Designing a minibinder for SecB

The target is the protein-export chaperone SecB from Acinetobacter.

Target sequence: MEKKHPIQIADIQIKQLSLNVLDPIECRKNDLAAKVVLKHGSSQFDEIQRTIAVGFLCEINKEVENQSIRAPFEMVVEIIGIFTVSDEFPEDKILHWANRNAPYILLPYLRENVAALLSRAEINFHLPLVQVIS

Starting binder sequence: SKEIEEEAGMAGMKIEIIVRGDRVDLKVIAQSFKGEIKELTFKNIRETPEDVAALAGNPEATKKALERLQAQQ

In silico complex, binder last:
């Protein structure tokens, strides 16, 4: 039996999938400019359930009030990863792990949801590539 | 174990990316467990997968990625 990592993903939940297509013709053009915000953070550790929740958020063009030109689309995708933590993992390091390592695990899932929304609306934009160094 | 601050809600990292063709502006906002905020800004850089991936949470590569992005300024 191979050793298992003391922290395992138990669930991935969709908290928000939002897309607003404001100018479909503009969305199909090449070289679209966009503002992308990636943000992650964690809950407190639940000592009873021995779980911690990690949120990962992608916003595209959400902060438009300072812009003189309206963006052709807006998007928000937020997911929550629920991780179980075995007794073997040092409790004083759980928050570090949740904020440093868990995002690597969640990023492919976040990207898949963003890409699905972009593809569905035929938006010619690609989220900047982020690779995990193995 | 110590409790984290509840008001933070998203203790961790925020990355703002402004995309313009093959160039990006990148702003990294990191919050420590003590609530300290550190910001780094890189303008008009070429996107590379290694640099962005390192900033997304690989501590061993993060220092190298930051030095490389700084050199482009």
């Amino acid at each position: 039996m191979e050793k298992k990592h003391p922290i395992q993903i138990a669930d991935i939940q969709i908290k928000q999938l939002s897309l607003n297509v404001l100018d479909p013709i503009e969305c199909r053009k090449n070289d679209l400019a966009a503002k992308v915000v990636l943000k992650h953070g964690s809950s407190q550790f639940d000592e009873i359930q021995r779980t911690i929740a990690v949120g990962f958020l992608c916003e595209i063009n959400k902060e438009v009030e300072n812009q003189s030109i309206r963006a052709p689309f807006e998007m928000v995708v937020e997911i929550i990863g629920i991780f179980t933590v075995s007794d073997e993992f040092p409790e004083d390091k759980i928050l570090h792990w949740a904020n440093r390592n868990a995002p690597y695990i969640l990023l492919p899932y976040l990207r898949e949801n963003v890409a699905a929304l972009l593809s569905r609306a035929e938006i010619n934009f690609h989220l900047p590539l982020v690779q995990v160094i193995s | 174990s110590k409790e984290i601050e509840e008001e933070a809600g998203m203790a961790g990292m925020k990355i703002e990316i402004i995309v313009r063709g093959d160039r990006v502006d990148l702003k990294v906002i990191a919050q420590s467990f003590k609530g300290e905020i550190k910001e780094l800004t890189f303008k008009n850089i070429r996107e590379t997968p290694e640099d962005v991936a390192a900033l997304a949470g690989n501590p061993e590569a993060t220092k190298k990625a930051l030095e490389r992005l700084q050199a482009q300024q």

Every structure and binding effect described here is computed rather than measured.

Problem. What is the likely effect of lysine in place of Met13, in the binder's first strand?

Solution. Likely a loss in binding. Neither version can be placed reliably on the target, so contacts cannot tell us why. The starting sequence remains our baseline, the best design so far and the one each new mutation is made in.

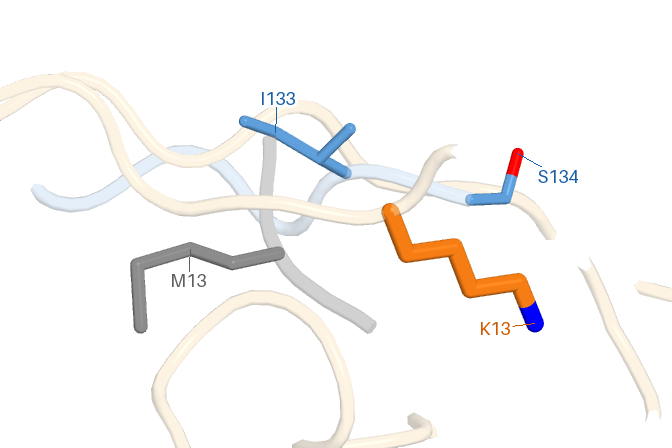
Lysine (orange) in place of binder Met13 (gray), with target Ile133 and Ser134 (blue) and the old binder laid onto the new pose. Only one of the repeated predictions is pictured each time, with dashes for its possible hydrogen bonds; the text goes by what most predictions agree on, which may be fewer bonds.

Problem. With glycine in place of Asn58, in a loop, is the binder predicted to bind less well than the baseline?

Solution. No, about as well. The baseline has no dependable placement, and in the variant the glycine only grazes target Tyr104. Trading an amide side chain for backbone freedom brings no clear advantage, and Asn58 stays.

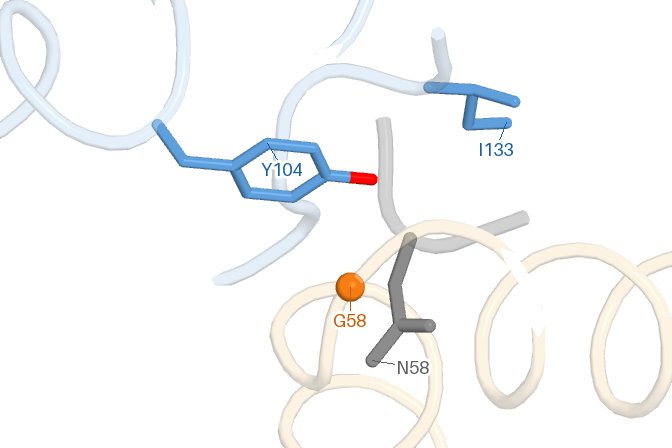
Glycine in place of binder Asn58, with target Tyr104 and Ile133.

Problem. Does aspartate in place of Ala53, in the binder's second helix, undermine predicted binding?

Solution. No, it keeps pace. The mutation adds a negative charge, but the binder's position is uncertain with or without it, so we cannot assign that charge a partner. The baseline is unchanged.

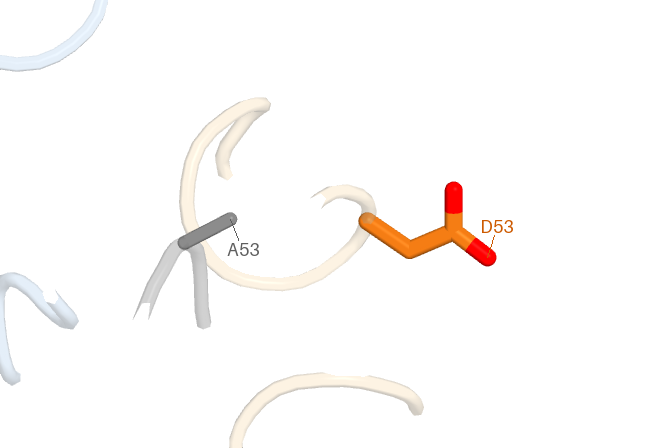
Aspartate in place of binder Ala53, with the old binder laid onto the new pose and no target residue near enough to draw.

Problem. What is the expected binding outcome of valine in place of Gly12, in the binder's first strand?

Solution. Probably improved binding. The binder now takes up a definite position, with a hydrogen bond from the backbone of Val12 to target His40. Glycine has the same backbone groups, so why should valine help? Glycine is very flexible, whereas valine's branched side chain favors an extended strand, and it may hold this segment in shape to meet the target. Val12 joins the baseline.

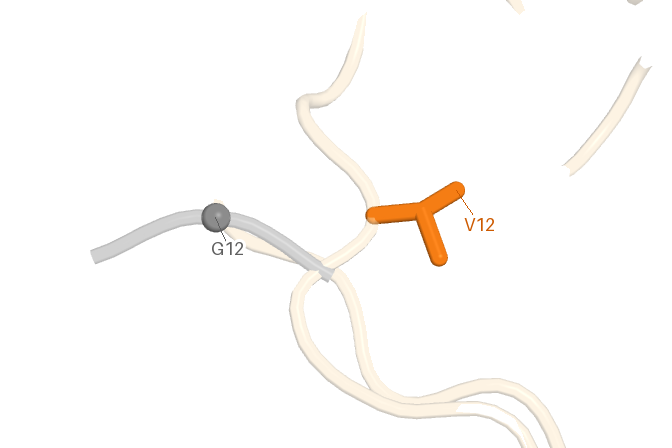
Valine in place of binder Gly12, with the old binder laid onto the new pose and no target residue close enough to show.

Problem. With Val12 present, what is the binding outcome of lysine in place of binder Met13?

Solution. A predicted reduction. Methionine only brushes target Leu38, Lys39 and His40, while lysine makes a hydrogen bond to target Asn99. A new hydrogen bond need not be a net gain, perhaps because drawing a charged group away from water has a cost. We keep Met13.

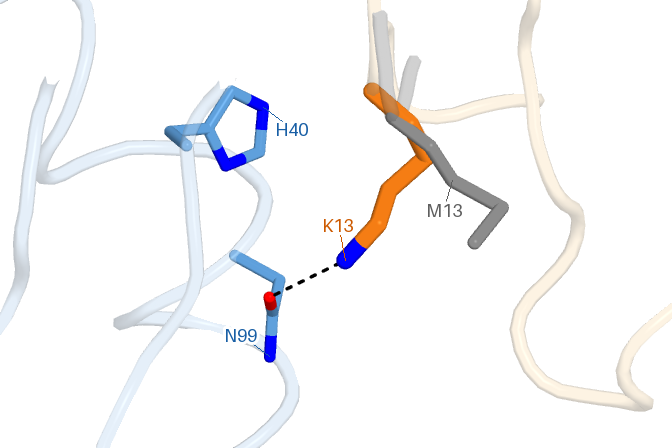
Lysine in place of binder Met13, with target His40 and Asn99.

Problem. Suppose we can afford only variants predicted to improve binding. Does aspartate in place of Glu47, in a binder loop, qualify?

Solution. It doesn't; computed binding goes down. Glutamate has no consistent contact with the target, yet with aspartate, the same charge on a shorter side chain, the binder's placement becomes uncertain. No direct contact explains this, and the mutation is dropped.

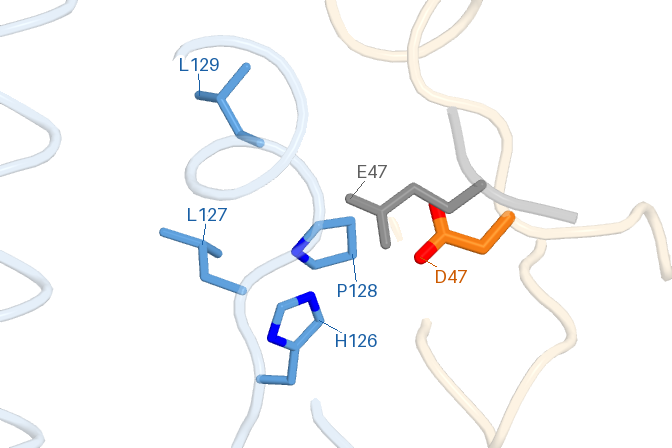
Aspartate in place of binder Glu47, with target His126, Leu127, Pro128 and Leu129.

Problem. What is the likely effect of lysine in place of Glu16, in the binder's first strand?

Solution. Likely a large loss in binding. Glutamate rests against target Val37, and with lysine the binder no longer has a reliable position. Target Lys35 and Lys39 flank that valine, so repulsion between positive charges is a plausible cause. Glu16 stays.

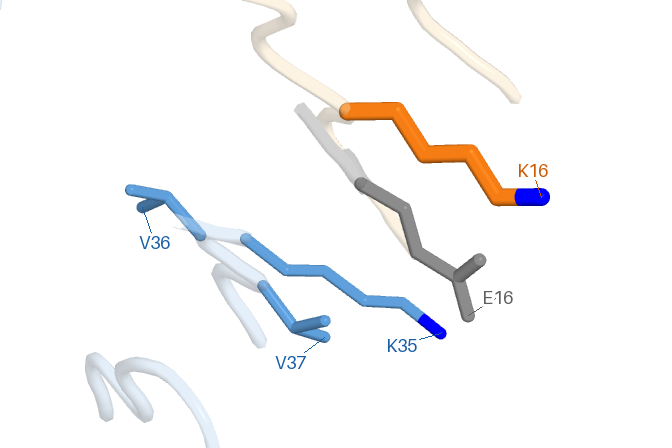
Lysine in place of binder Glu16, with target Lys35, Val36 and Val37.

Problem. With phenylalanine in place of Ala56, in its second helix, does the binder bind less well than the baseline?

Solution. No, it is predicted to bind far better. Alanine only skims target Arg100, Pro103, Tyr104 and Leu107. The aromatic ring settles against target Leu38, His40, Pro103 and the target's own Phe56, apparently filling a largely hydrophobic space that a methyl group cannot.

The interface also shifts. Binder Met13 gains packing against target His40, and binder Pro49 against target Val130, while binder Ile15 and Glu16 lose theirs against target Leu38 and Val37, respectively. The mutation is carried forward alongside Val12.

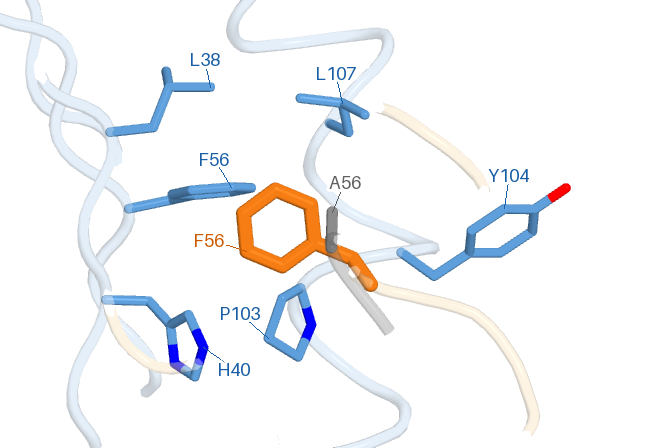
Phenylalanine in place of binder Ala56, with target Leu38, His40, Phe56, Pro103, Tyr104 and Leu107.

Problem. Does isoleucine in place of binder Met13 undermine what the baseline already does well?

Solution. No, its predicted binding keeps pace. Isoleucine retains the backbone-to-backbone hydrogen bond with target His40 but gives up methionine's packing against target His40 and Asn99. Binder Ala11 also eases away from target Asn99, and binder Pro49 from target Val130. These side-chain contacts seem dispensable here, but with nothing gained, Met13 stays.

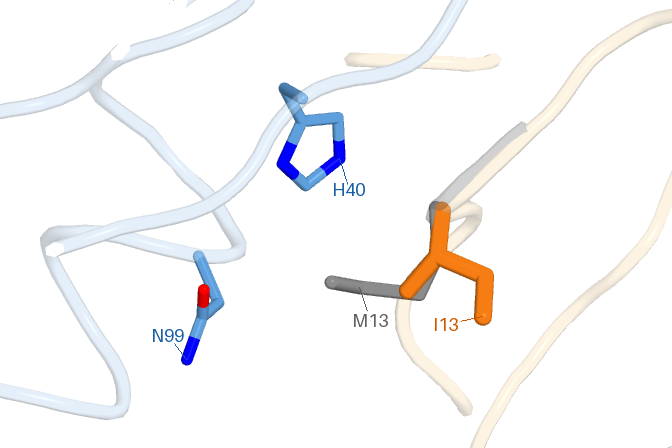
Isoleucine in place of binder Met13, with target His40 and Asn99.

Problem. What is the expected binding outcome of leucine in place of the binder's loop residue Glu47?

Solution. Probably much improved binding. In this baseline glutamate lies against target Pro128, which leucine hardly reaches, so the residue's own contacts do not explain the gain. Elsewhere, binder Pro49 moves from target Val130 and Gln131 onto Pro128, and binder Ile15 regains its packing against target Leu38. Given the earlier loss with aspartate, this position may influence how the loop, and with it the binder, sits. Leu47 enters the baseline.

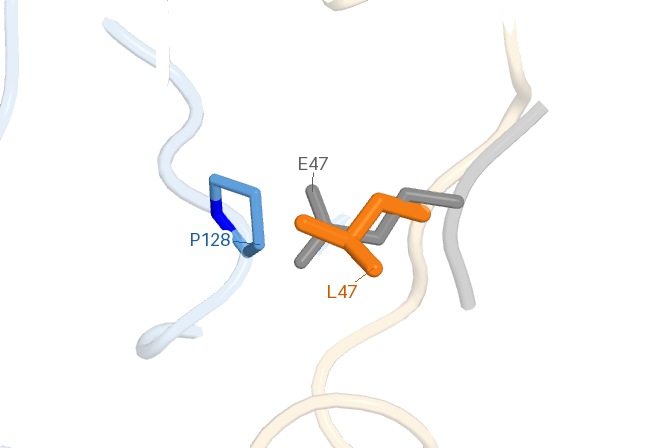
Leucine in place of binder Glu47, with target Pro128.

Problem. In a binder carrying Val12, Leu47 and Phe56, what is the binding outcome of lysine in place of Met13?

Solution. No meaningful shift is predicted. Lysine keeps both the backbone pairing and the packing with target His40, and exchanges packing against target Asn99 for a hydrogen bond. Binder Phe56 loses its packing against target Pro103. A mutation that hurt in two earlier steps is now tolerated, possibly because the rest of the interface is better anchored. It is not carried forward.

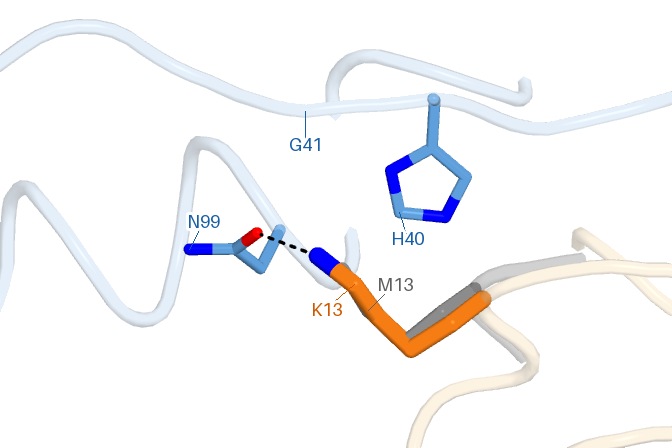
Lysine in place of binder Met13, with target His40, Gly41 and Asn99.

Problem. Our budget again covers only improvements. Does valine in place of Ile17, in the binder's first strand, qualify?

Solution. It doesn't; modelled binding is flat. Both residues hydrogen-bond to target Val36, backbone to backbone, and both suit a strand, so isoleucine's extra carbon seems to matter little. The baseline stands.

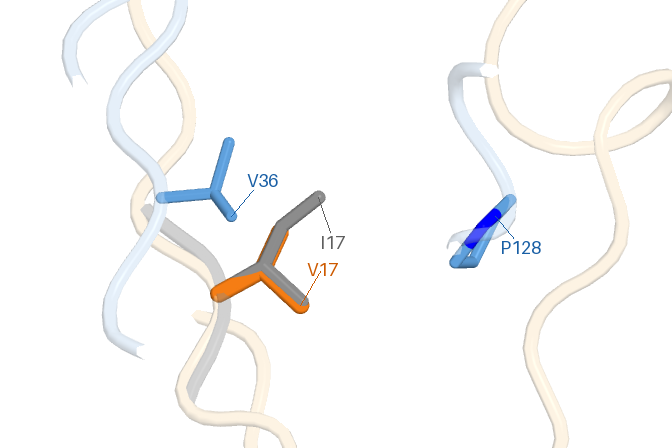
Valine in place of binder Ile17, with target Val36 and Pro128.

Problem. What is the likely effect of valine in place of binder Phe56?

Solution. Likely a loss in binding. Valine sits against target Pro103 and Tyr104 but lacks the ring's contacts with target Leu38, His40 and Phe56. Binder Ile15 also loses its packing against target Leu38. Since alanine and valine both fall short, this site appears to need reach as well as hydrophobicity. We keep phenylalanine.

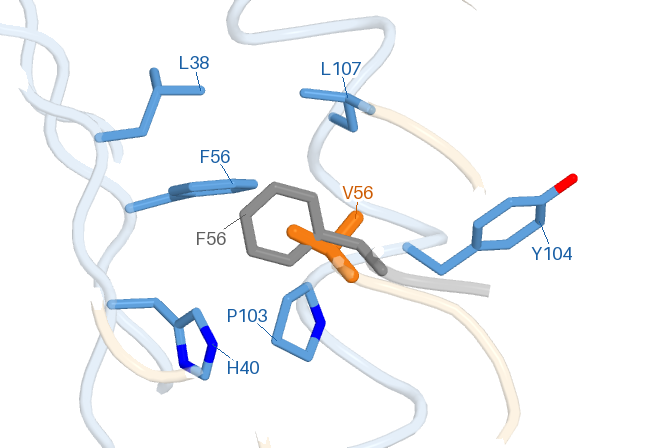
Valine in place of binder Phe56, with target Leu38, His40, Phe56, Pro103, Tyr104 and Leu107.

Problem. With serine in place of Ala53, in its second helix, does the binder bind less well than the baseline?

Solution. No, it is expected to bind about as well. Alanine's packing against target Tyr104 gives way to a hydrogen bond from serine to target Arg111. The polar contact may simply offset the lost nonpolar one, and Ala53 stays.

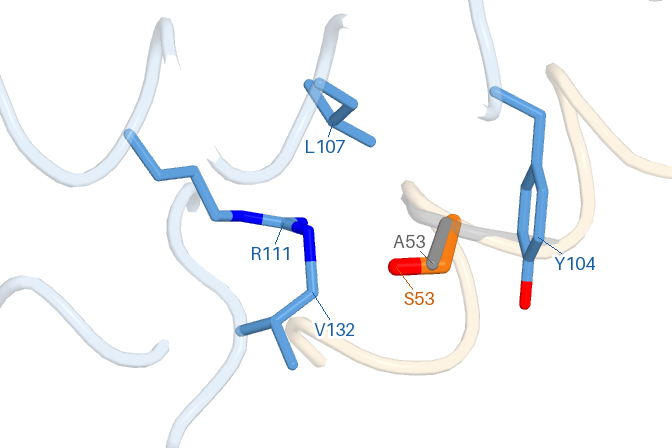
Serine in place of binder Ala53, with target Tyr104, Leu107, Arg111 and Val132.

Problem. Does valine in place of Thr62, in the binder's third helix, undermine the baseline?

Solution. No, it keeps pace in predicted binding. Valine resembles threonine in shape but lacks the hydroxyl, and the hydrogen bond to target Arg100 disappears. That arginine also loses its bonds to the backbones of binder Ala8 and Gly57 and its packing with binder Pro59. In exchange, it bonds to the backbone of binder Gly9, and binder Pro49 meets target Gln131. The long, flexible arginine may accept several arrangements. Thr62 is retained.

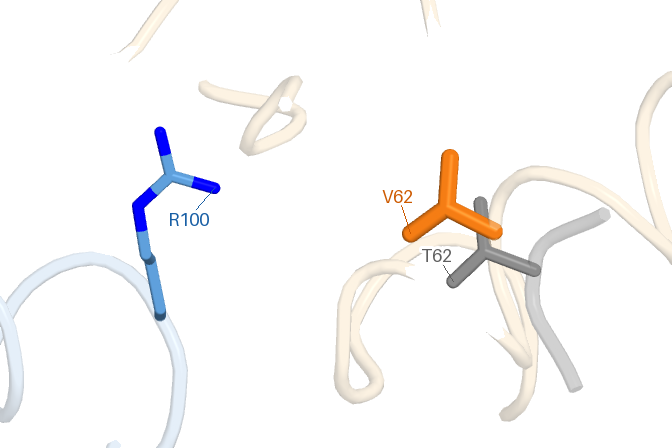
Valine in place of binder Thr62, with target Arg100.

Problem. What is the expected binding outcome of leucine in place of Ile18, in the binder's first strand?

Solution. Probably unchanged binding. Both isomers lie against target Lys35, whose long hydrocarbon stem presumably suits either shape. Ile18 stays.

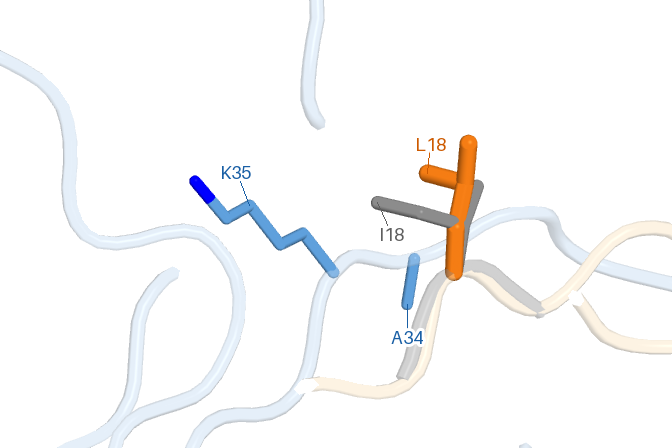
Leucine in place of binder Ile18, with target Ala34 and Lys35.

The best design overall has valine in place of Gly12, leucine in place of Glu47 and phenylalanine in place of Ala56. It is predicted to bind far better than the starting binder, and its interface is modelled with confidence.

Final binder sequence: SKEIEEEAGMAVMKIEIIVRGDRVDLKVIAQSFKGEIKELTFKNIRLTPEDVAALFGNPEATKKALERLQAQQ

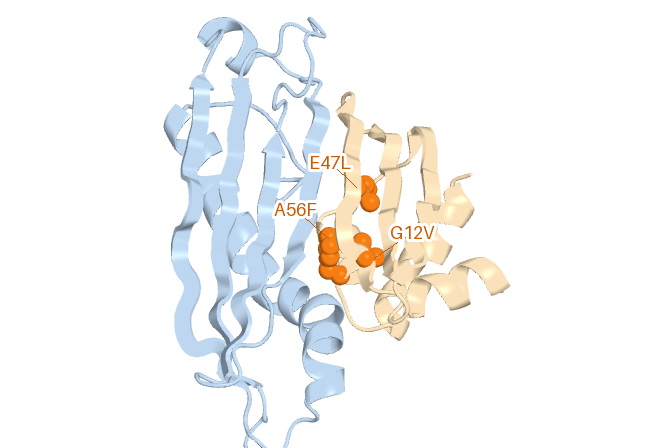
The whole final complex, with the target pale blue, the binder pale orange and the side chains that differ from the start as orange spheres.

So what does SecB want from a binder? The predictions favor a strand that pairs with the target's own, with the backbones of binder Met13, Ile15, Ile17 and Val19 bonded to those of target His40, Leu38, Val36 and Ala34. They prefer strand-forming valine to glycine at binder position 12, and accept similar aliphatic side chains at 17 and 18. Lysine is strongly disfavored at 16, near the target's lysines, and at 13 it is tolerated only in the best baseline.

Beside that strand, they favor a large aromatic side chain at binder position 56, reaching target Leu38, His40, Phe56 and Pro103, over small ones such as alanine or valine. At binder position 47 they favor leucine over an acidic residue, apparently for indirect reasons. Binder Pro49 on target Pro128, binder Ala53 on target Tyr104 and the hydrogen bonds around target Arg100 round out the modelled interface, though the last two can be rearranged with little predicted cost.